How does a small protein grip a surface where exposed backbone, greasy side chains and charges of both signs lie close together? Backbone needs hydrogen bonds, hydrocarbon needs cover, and charged groups are costly to pull out of water. That is the problem posed by this largely β-stranded site on a DUF6314 domain-containing protein from Brachybacterium.

The target sequence is: MLGTWTLTRTIEDRASGERLHVTGSTELSRREDGRVAWTETGTMVRGDGSRIPVSRELLVEERVEGWMVLFADGREFHSWAPGTQVVHPCGSDVYDGRIDVPGDGSWHVTWHVRGPRKDLSIRSTLS

The starting minibinder, 84 residues long, is: LHVSQSDLPDGYILLSQAQIDDEDEDGELRTYAYVLAVNKEGDGKYAVLVFDEDLNLVKETEGYDYPSEISEKYPDDKVQALFI

All structures and binding outcomes here are computed, not measured at the bench. Each mutant is built from and compared with the parent sequence, the best design up to that point. Substitutions always belong to the binder.

## E72K in the first helix

How would binding shift if the binder took on E72K? It would likely weaken sharply. Binder E72 hydrogen-bonds to target S92 near the negative D93, so lysine looks attractive, yet the mutant finds no reliable placement. Perhaps nearby positive charges, such as target R117, outweigh that attraction.

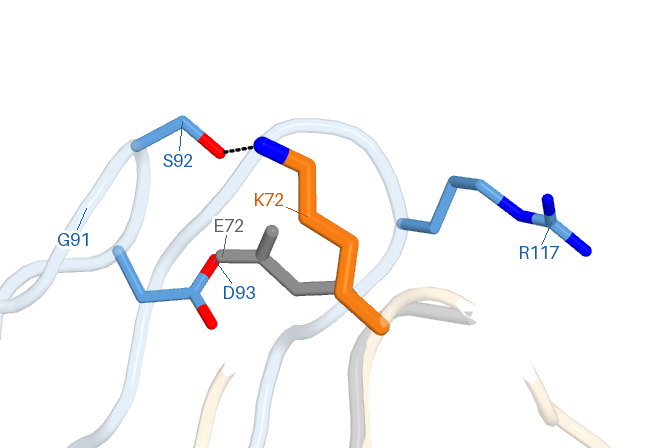
E72K near target G91, S92, D93 and R117, with the old side chain gray, the new one orange and target residues blue. Here and below, any dashes link polar atoms that lie close in one sampled model; some don't hold up in repeat predictions, and the text doesn't count them.

## S68E in the first helix

Is the S68E mutant going to bind worse? No, it is predicted to bind better, and it becomes the parent sequence. Serine only grazes target C90 and G91, whereas glutamate rests against C90 and Y95, so its reach may help. Binder Y46 also gains a hydrogen bond to target D73.

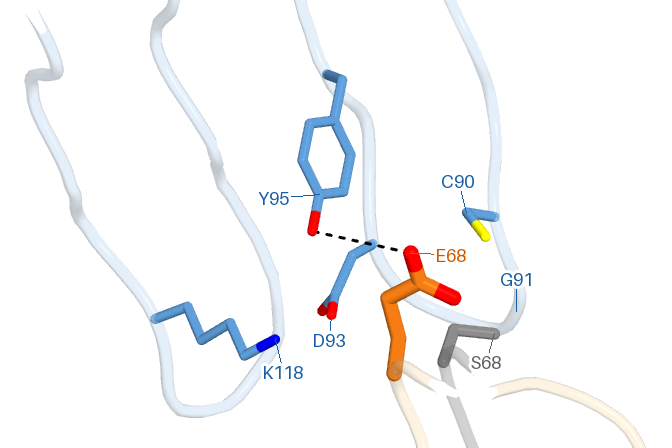
S68E near target C90, G91 and Y95.

## Positions 13, 46 and 71

What happens when the binder carries I13Y, Y46F and S71T? Binding probably deteriorates badly, and no convincing complex emerges. Phenylalanine lacks the hydroxyl of binder Y46, a hydrogen-bond partner of target D73 and R75. Tyrosine adds bulk against target A72 and D73, and threonine adds a branch where serine bonds to target K118. Any of these could be responsible.

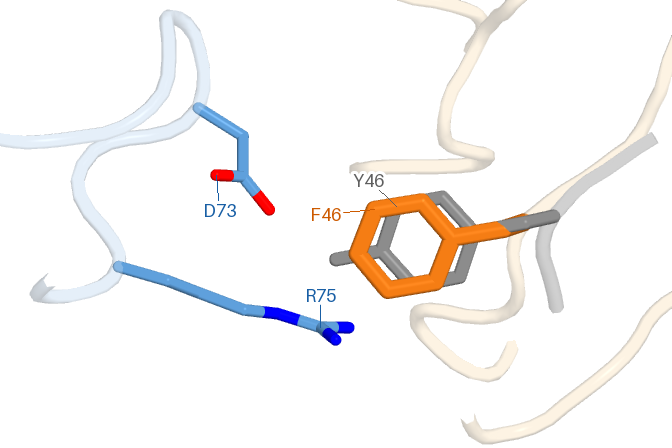
Y46F beside target D73 and R75.

## A81I in the second helix

Would the A81I mutant outcompete the parent sequence? Yes, the prediction is that it would, so I81 stays. Both side chains touch target I52, but isoleucine presumably covers it more fully. The gain comes even though binder I20 leaves target I52 and binder D77 loses its salt bridge to target R46.

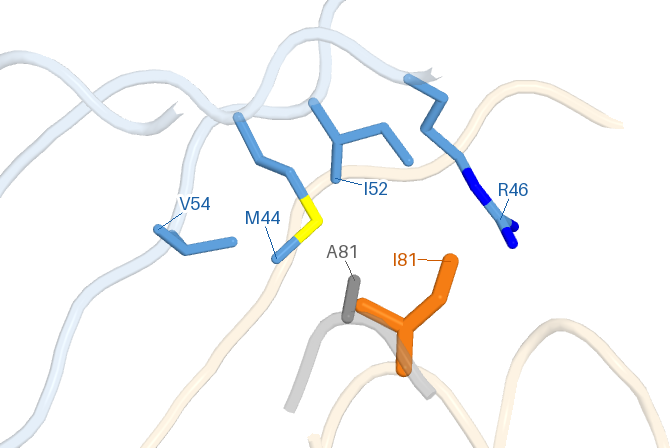
A81I near target M44, R46, I52 and V54.

## Two tryptophans and an asparagine

Suppose Q17W, P67N and I81W were introduced: what would happen to binding? It would probably weaken greatly. Binder W17 keeps its backbone bond to target S55, N67 hydrogen-bonds to target R75 where proline packed, and W81 extends beyond target I52 to L20, M44 and R46. These richer contacts do not explain the loss.

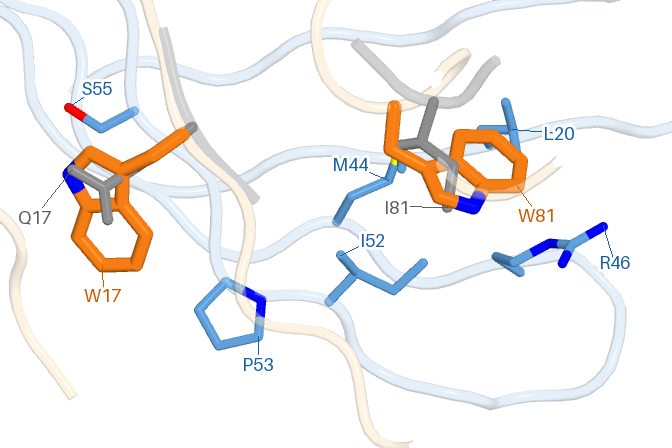
I81W and Q17W with target L20, M44, R46, I52, P53 and S55.

## S6A in a loop

Would S6A be a step backward? No, in the predictions it is more like standing still. Neither residue makes lasting contact with the target, and the parent sequence keeps its serine.

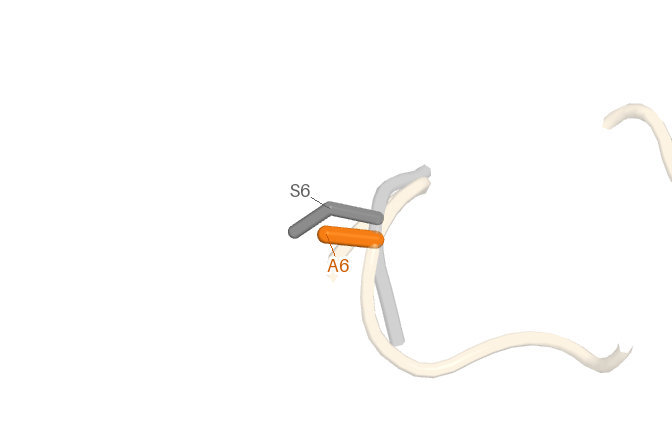
S6A, with no target residue close enough to draw.

## Rings at 18 and 68

How would binding shift with A18F and E68Y? It would likely fall steeply. Binder F18 settles against target I52 and V54, which alanine only brushed, but binder I81 loses I52, suggesting competition for that surface. Y68 still touches target C90 and G91 but lacks glutamate's hydrogen bond to the G91 backbone. Binder I13 also slips off target A72.

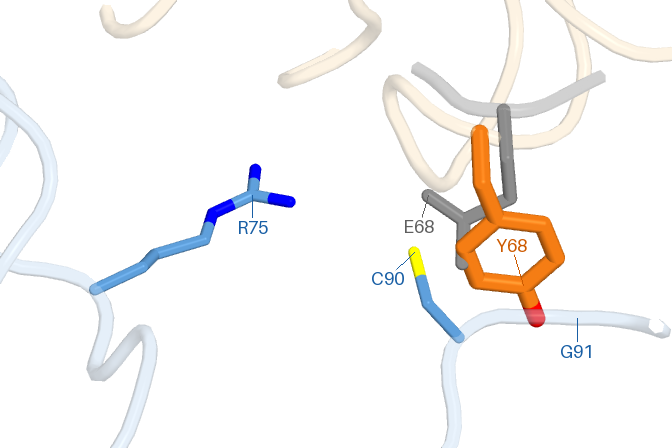
E68Y near target R75, C90 and G91.

## Positions 72 and 83

Is a mutant with E72D and F83Y going to bind worse? Yes, it is predicted to. Aspartate preserves the hydrogen bond to target S92, but binder position 83 loses its backbone bond to target K118 and only skims Y95. That loss may be the cost, despite a restored salt bridge between binder D77 and target R46.

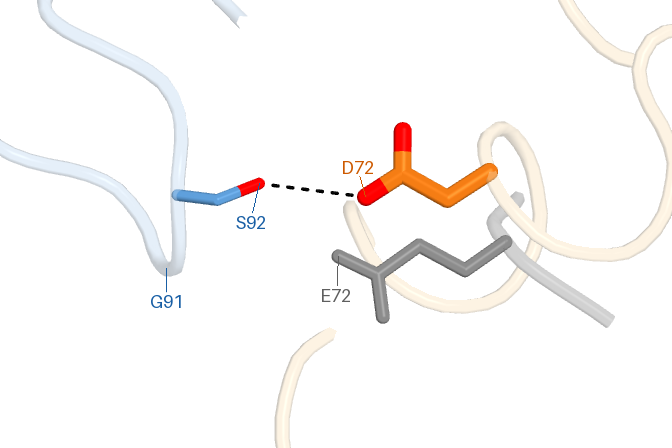
E72D beside target G91 and S92.

## Along the first strand

What happens when the binder carries I13Y and Q17E? Predicted binding deteriorates severely, leaving no dependable bound arrangement. In the parent sequence, I13 lies against target A72 and D73, and Q17 pairs with the backbone of target S55. Both mutants containing I13Y have now fared badly, which suggests crowding, although neither isolates it.

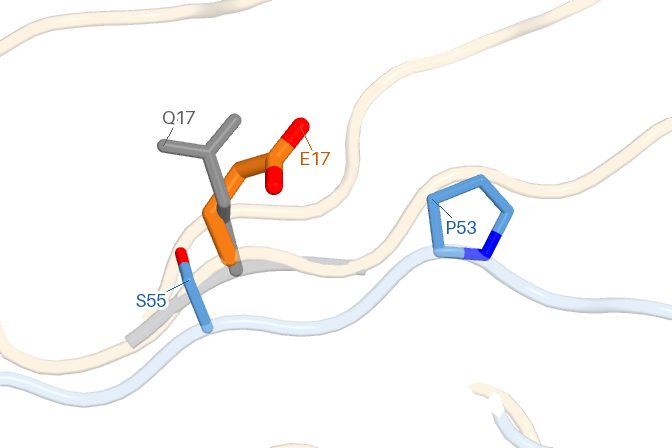
Q17E near target P53 and S55, with the mutant overlaid on the parent sequence's bound position.

## Positions 15, 68 and 84

Would a mutant with L15Q, E68S and I84L outcompete the parent sequence? Yes, it is expected to, and all three carry forward. Binder Q15 keeps the backbone bond to target E57 while its packing moves from A72 and D73 to F71. Binder L84 trades target I11 for the hydrophobic cluster of L20, M44 and L120.

The restored S68 bonds to the backbone of target C90, where glutamate bonded to G91, and binder Y66 and P67 gain contact with C90. Glutamate's earlier advantage may depend on its surroundings or simply be outweighed here.

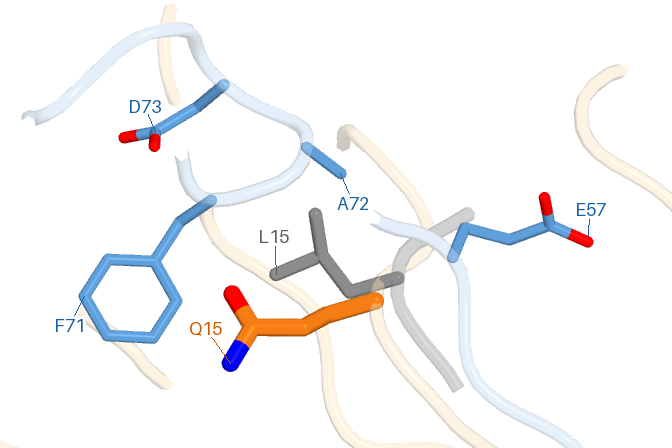
L15Q near target E57, F71, A72 and D73.

## Positions 19 and 84

Suppose Q19R and L84I were introduced: how would binding respond? It would probably weaken. Arginine retains glutamine's backbone bond and packing with target P53. Isoleucine keeps target M44 but exchanges L20 and L120 for I11. Leucine's shape may suit this cluster better, though a cost from arginine cannot be excluded.

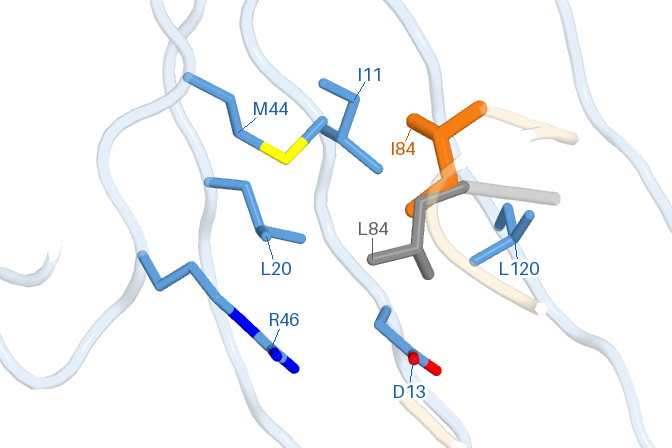
L84I among target I11, L20, M44 and L120.

## Positions 66 and 81

Would Y66I with I81E be a step backward? Yes, modelled binding worsens greatly. Binder I66 holds target C90 but loses G91, and neighboring P67 and S68 shed some packing. Binder E81 leaves target I52 for M44 and a salt bridge with R46. That bridge and new hydrogen bonds elsewhere apparently cannot repay the lost packing.

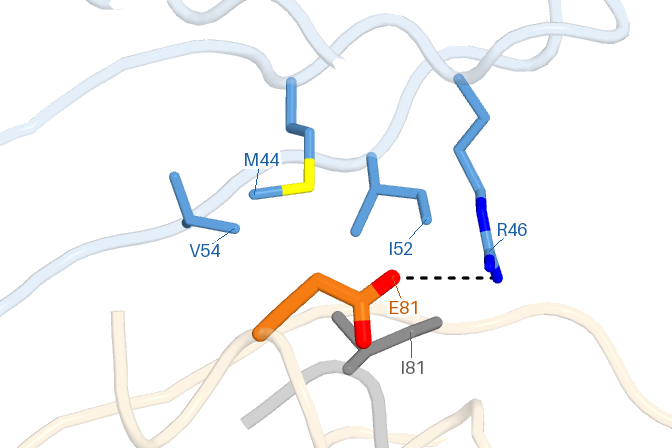
I81E near target M44, R46, I52 and V54.

## Positions 13 and 63

How would binding shift with I13V and G63A? It would probably strengthen, and both join the parent sequence. Valine touches target A72 and D73 as isoleucine did, while binder position 63 has no stable target contact either way. The contacts leave this gain unexplained.

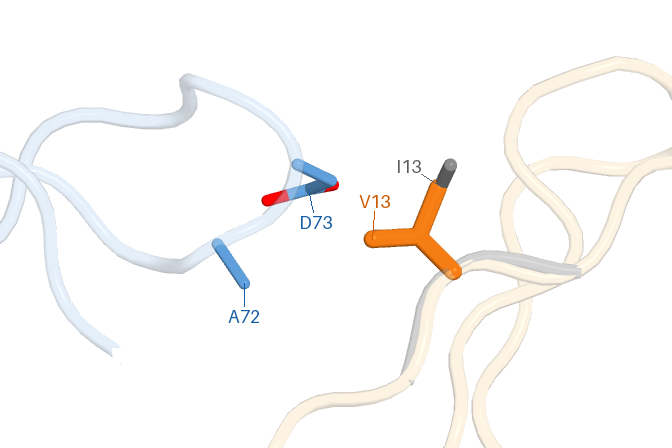
I13V beside target A72 and D73.

## E72D alone

Is the E72D mutant going to bind worse? No, it is predicted to bind about equally, and E72 stays. Either acid hydrogen-bonds to target S92 near D93. This points toward F83Y as the earlier pair's problem, although the parent sequence has since changed.

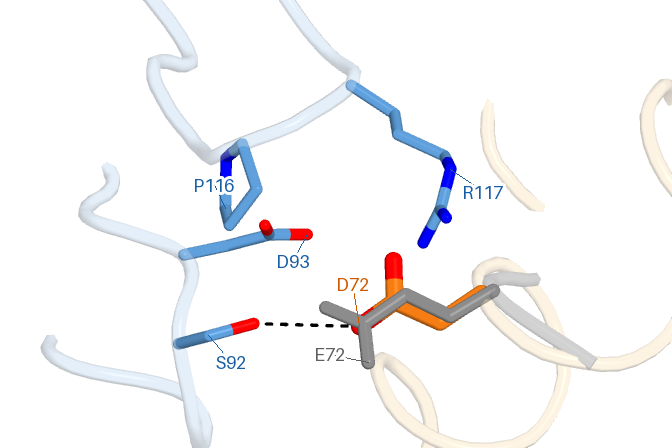
E72D near target S92, D93, P116 and R117.

## Positions 6 and 72

What happens when the binder carries both S6A and E72D? Binding probably stays level, and neither is kept. Binder position 6 still has no steady partner, and aspartate maintains the bond to target S92, consistent with each substitution alone.

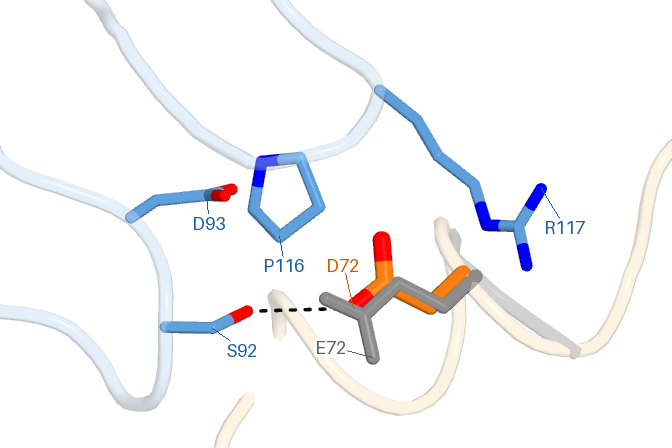
E72D in the double mutant, with target S92, D93, P116 and R117.

## F83R in the second helix

Would the F83R mutant outcompete the parent sequence? No, it is predicted to lose by a wide margin. Phenylalanine lightly touches target K118 and L120. Arginine hydrogen-bonds to target Y95 but brings positive charge close to K118. Meanwhile, binder S71 loses its bond to K118, and binder P67 and L84 lose target C90 and L20, respectively. Repulsion plausibly unsettles the interface despite polar gains elsewhere.

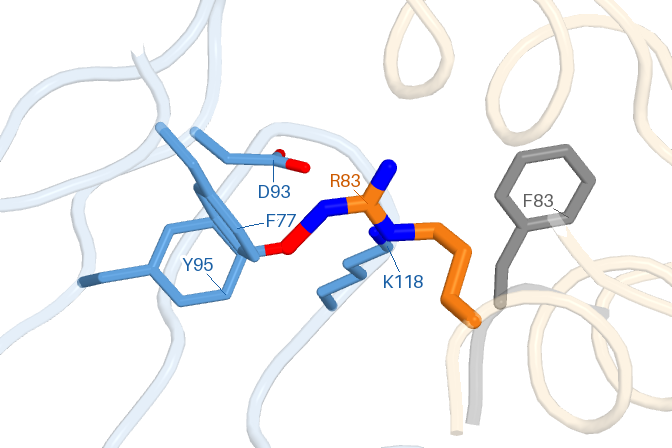
F83R near target F77, D93, Y95 and K118.

## What this target wants

The best design overall carries I13V, L15Q, G63A, A81I and I84L, and is predicted to bind far better than the start, with a confidently modelled interface.

Its sequence is: LHVSQSDLPDGYVLQSQAQIDDEDEDGELRTYAYVLAVNKEGDGKYAVLVFDEDLNLVKETEAYDYPSEISEKYPDDKVQILFL

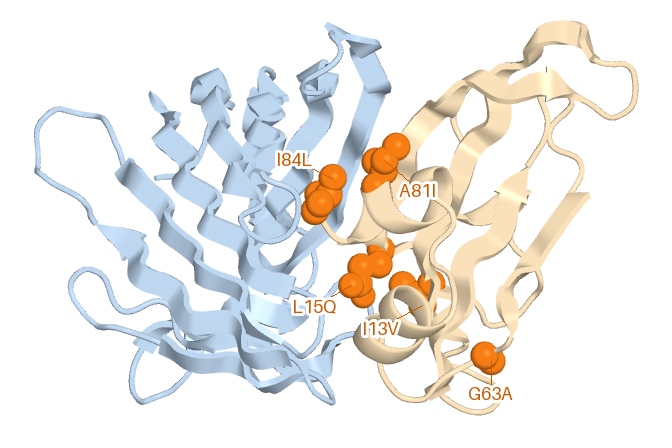
The final complex, with the target pale blue, the binder pale orange and side chains that differ from the start as orange spheres.

The predictions favor a binder strand whose positions 15, 17 and 19 pair with the backbone of target E57, S55 and P53. Glutamine serves at all three. Around that strand they favor moderately sized hydrophobic side chains: valine at 13 against target A72 and D73, isoleucine at 81 against target I52, and leucine at 84 against target L20 and M44. Of these, only I81 has support from a single substitution.

At the target's C90 loop, the favored design packs binder Y66, P67 and S68 against the surface. It also offers serine at 71 to target K118 and an acid of either length at 72 to target S92.

The clearest things to avoid are lysine at binder position 72 and arginine at 83. More tentatively, since they come in combinations, the predictions disfavor large rings at 13, 17, 18, 68 and 81, and trading hydrophobic packing at 81 for a salt bridge.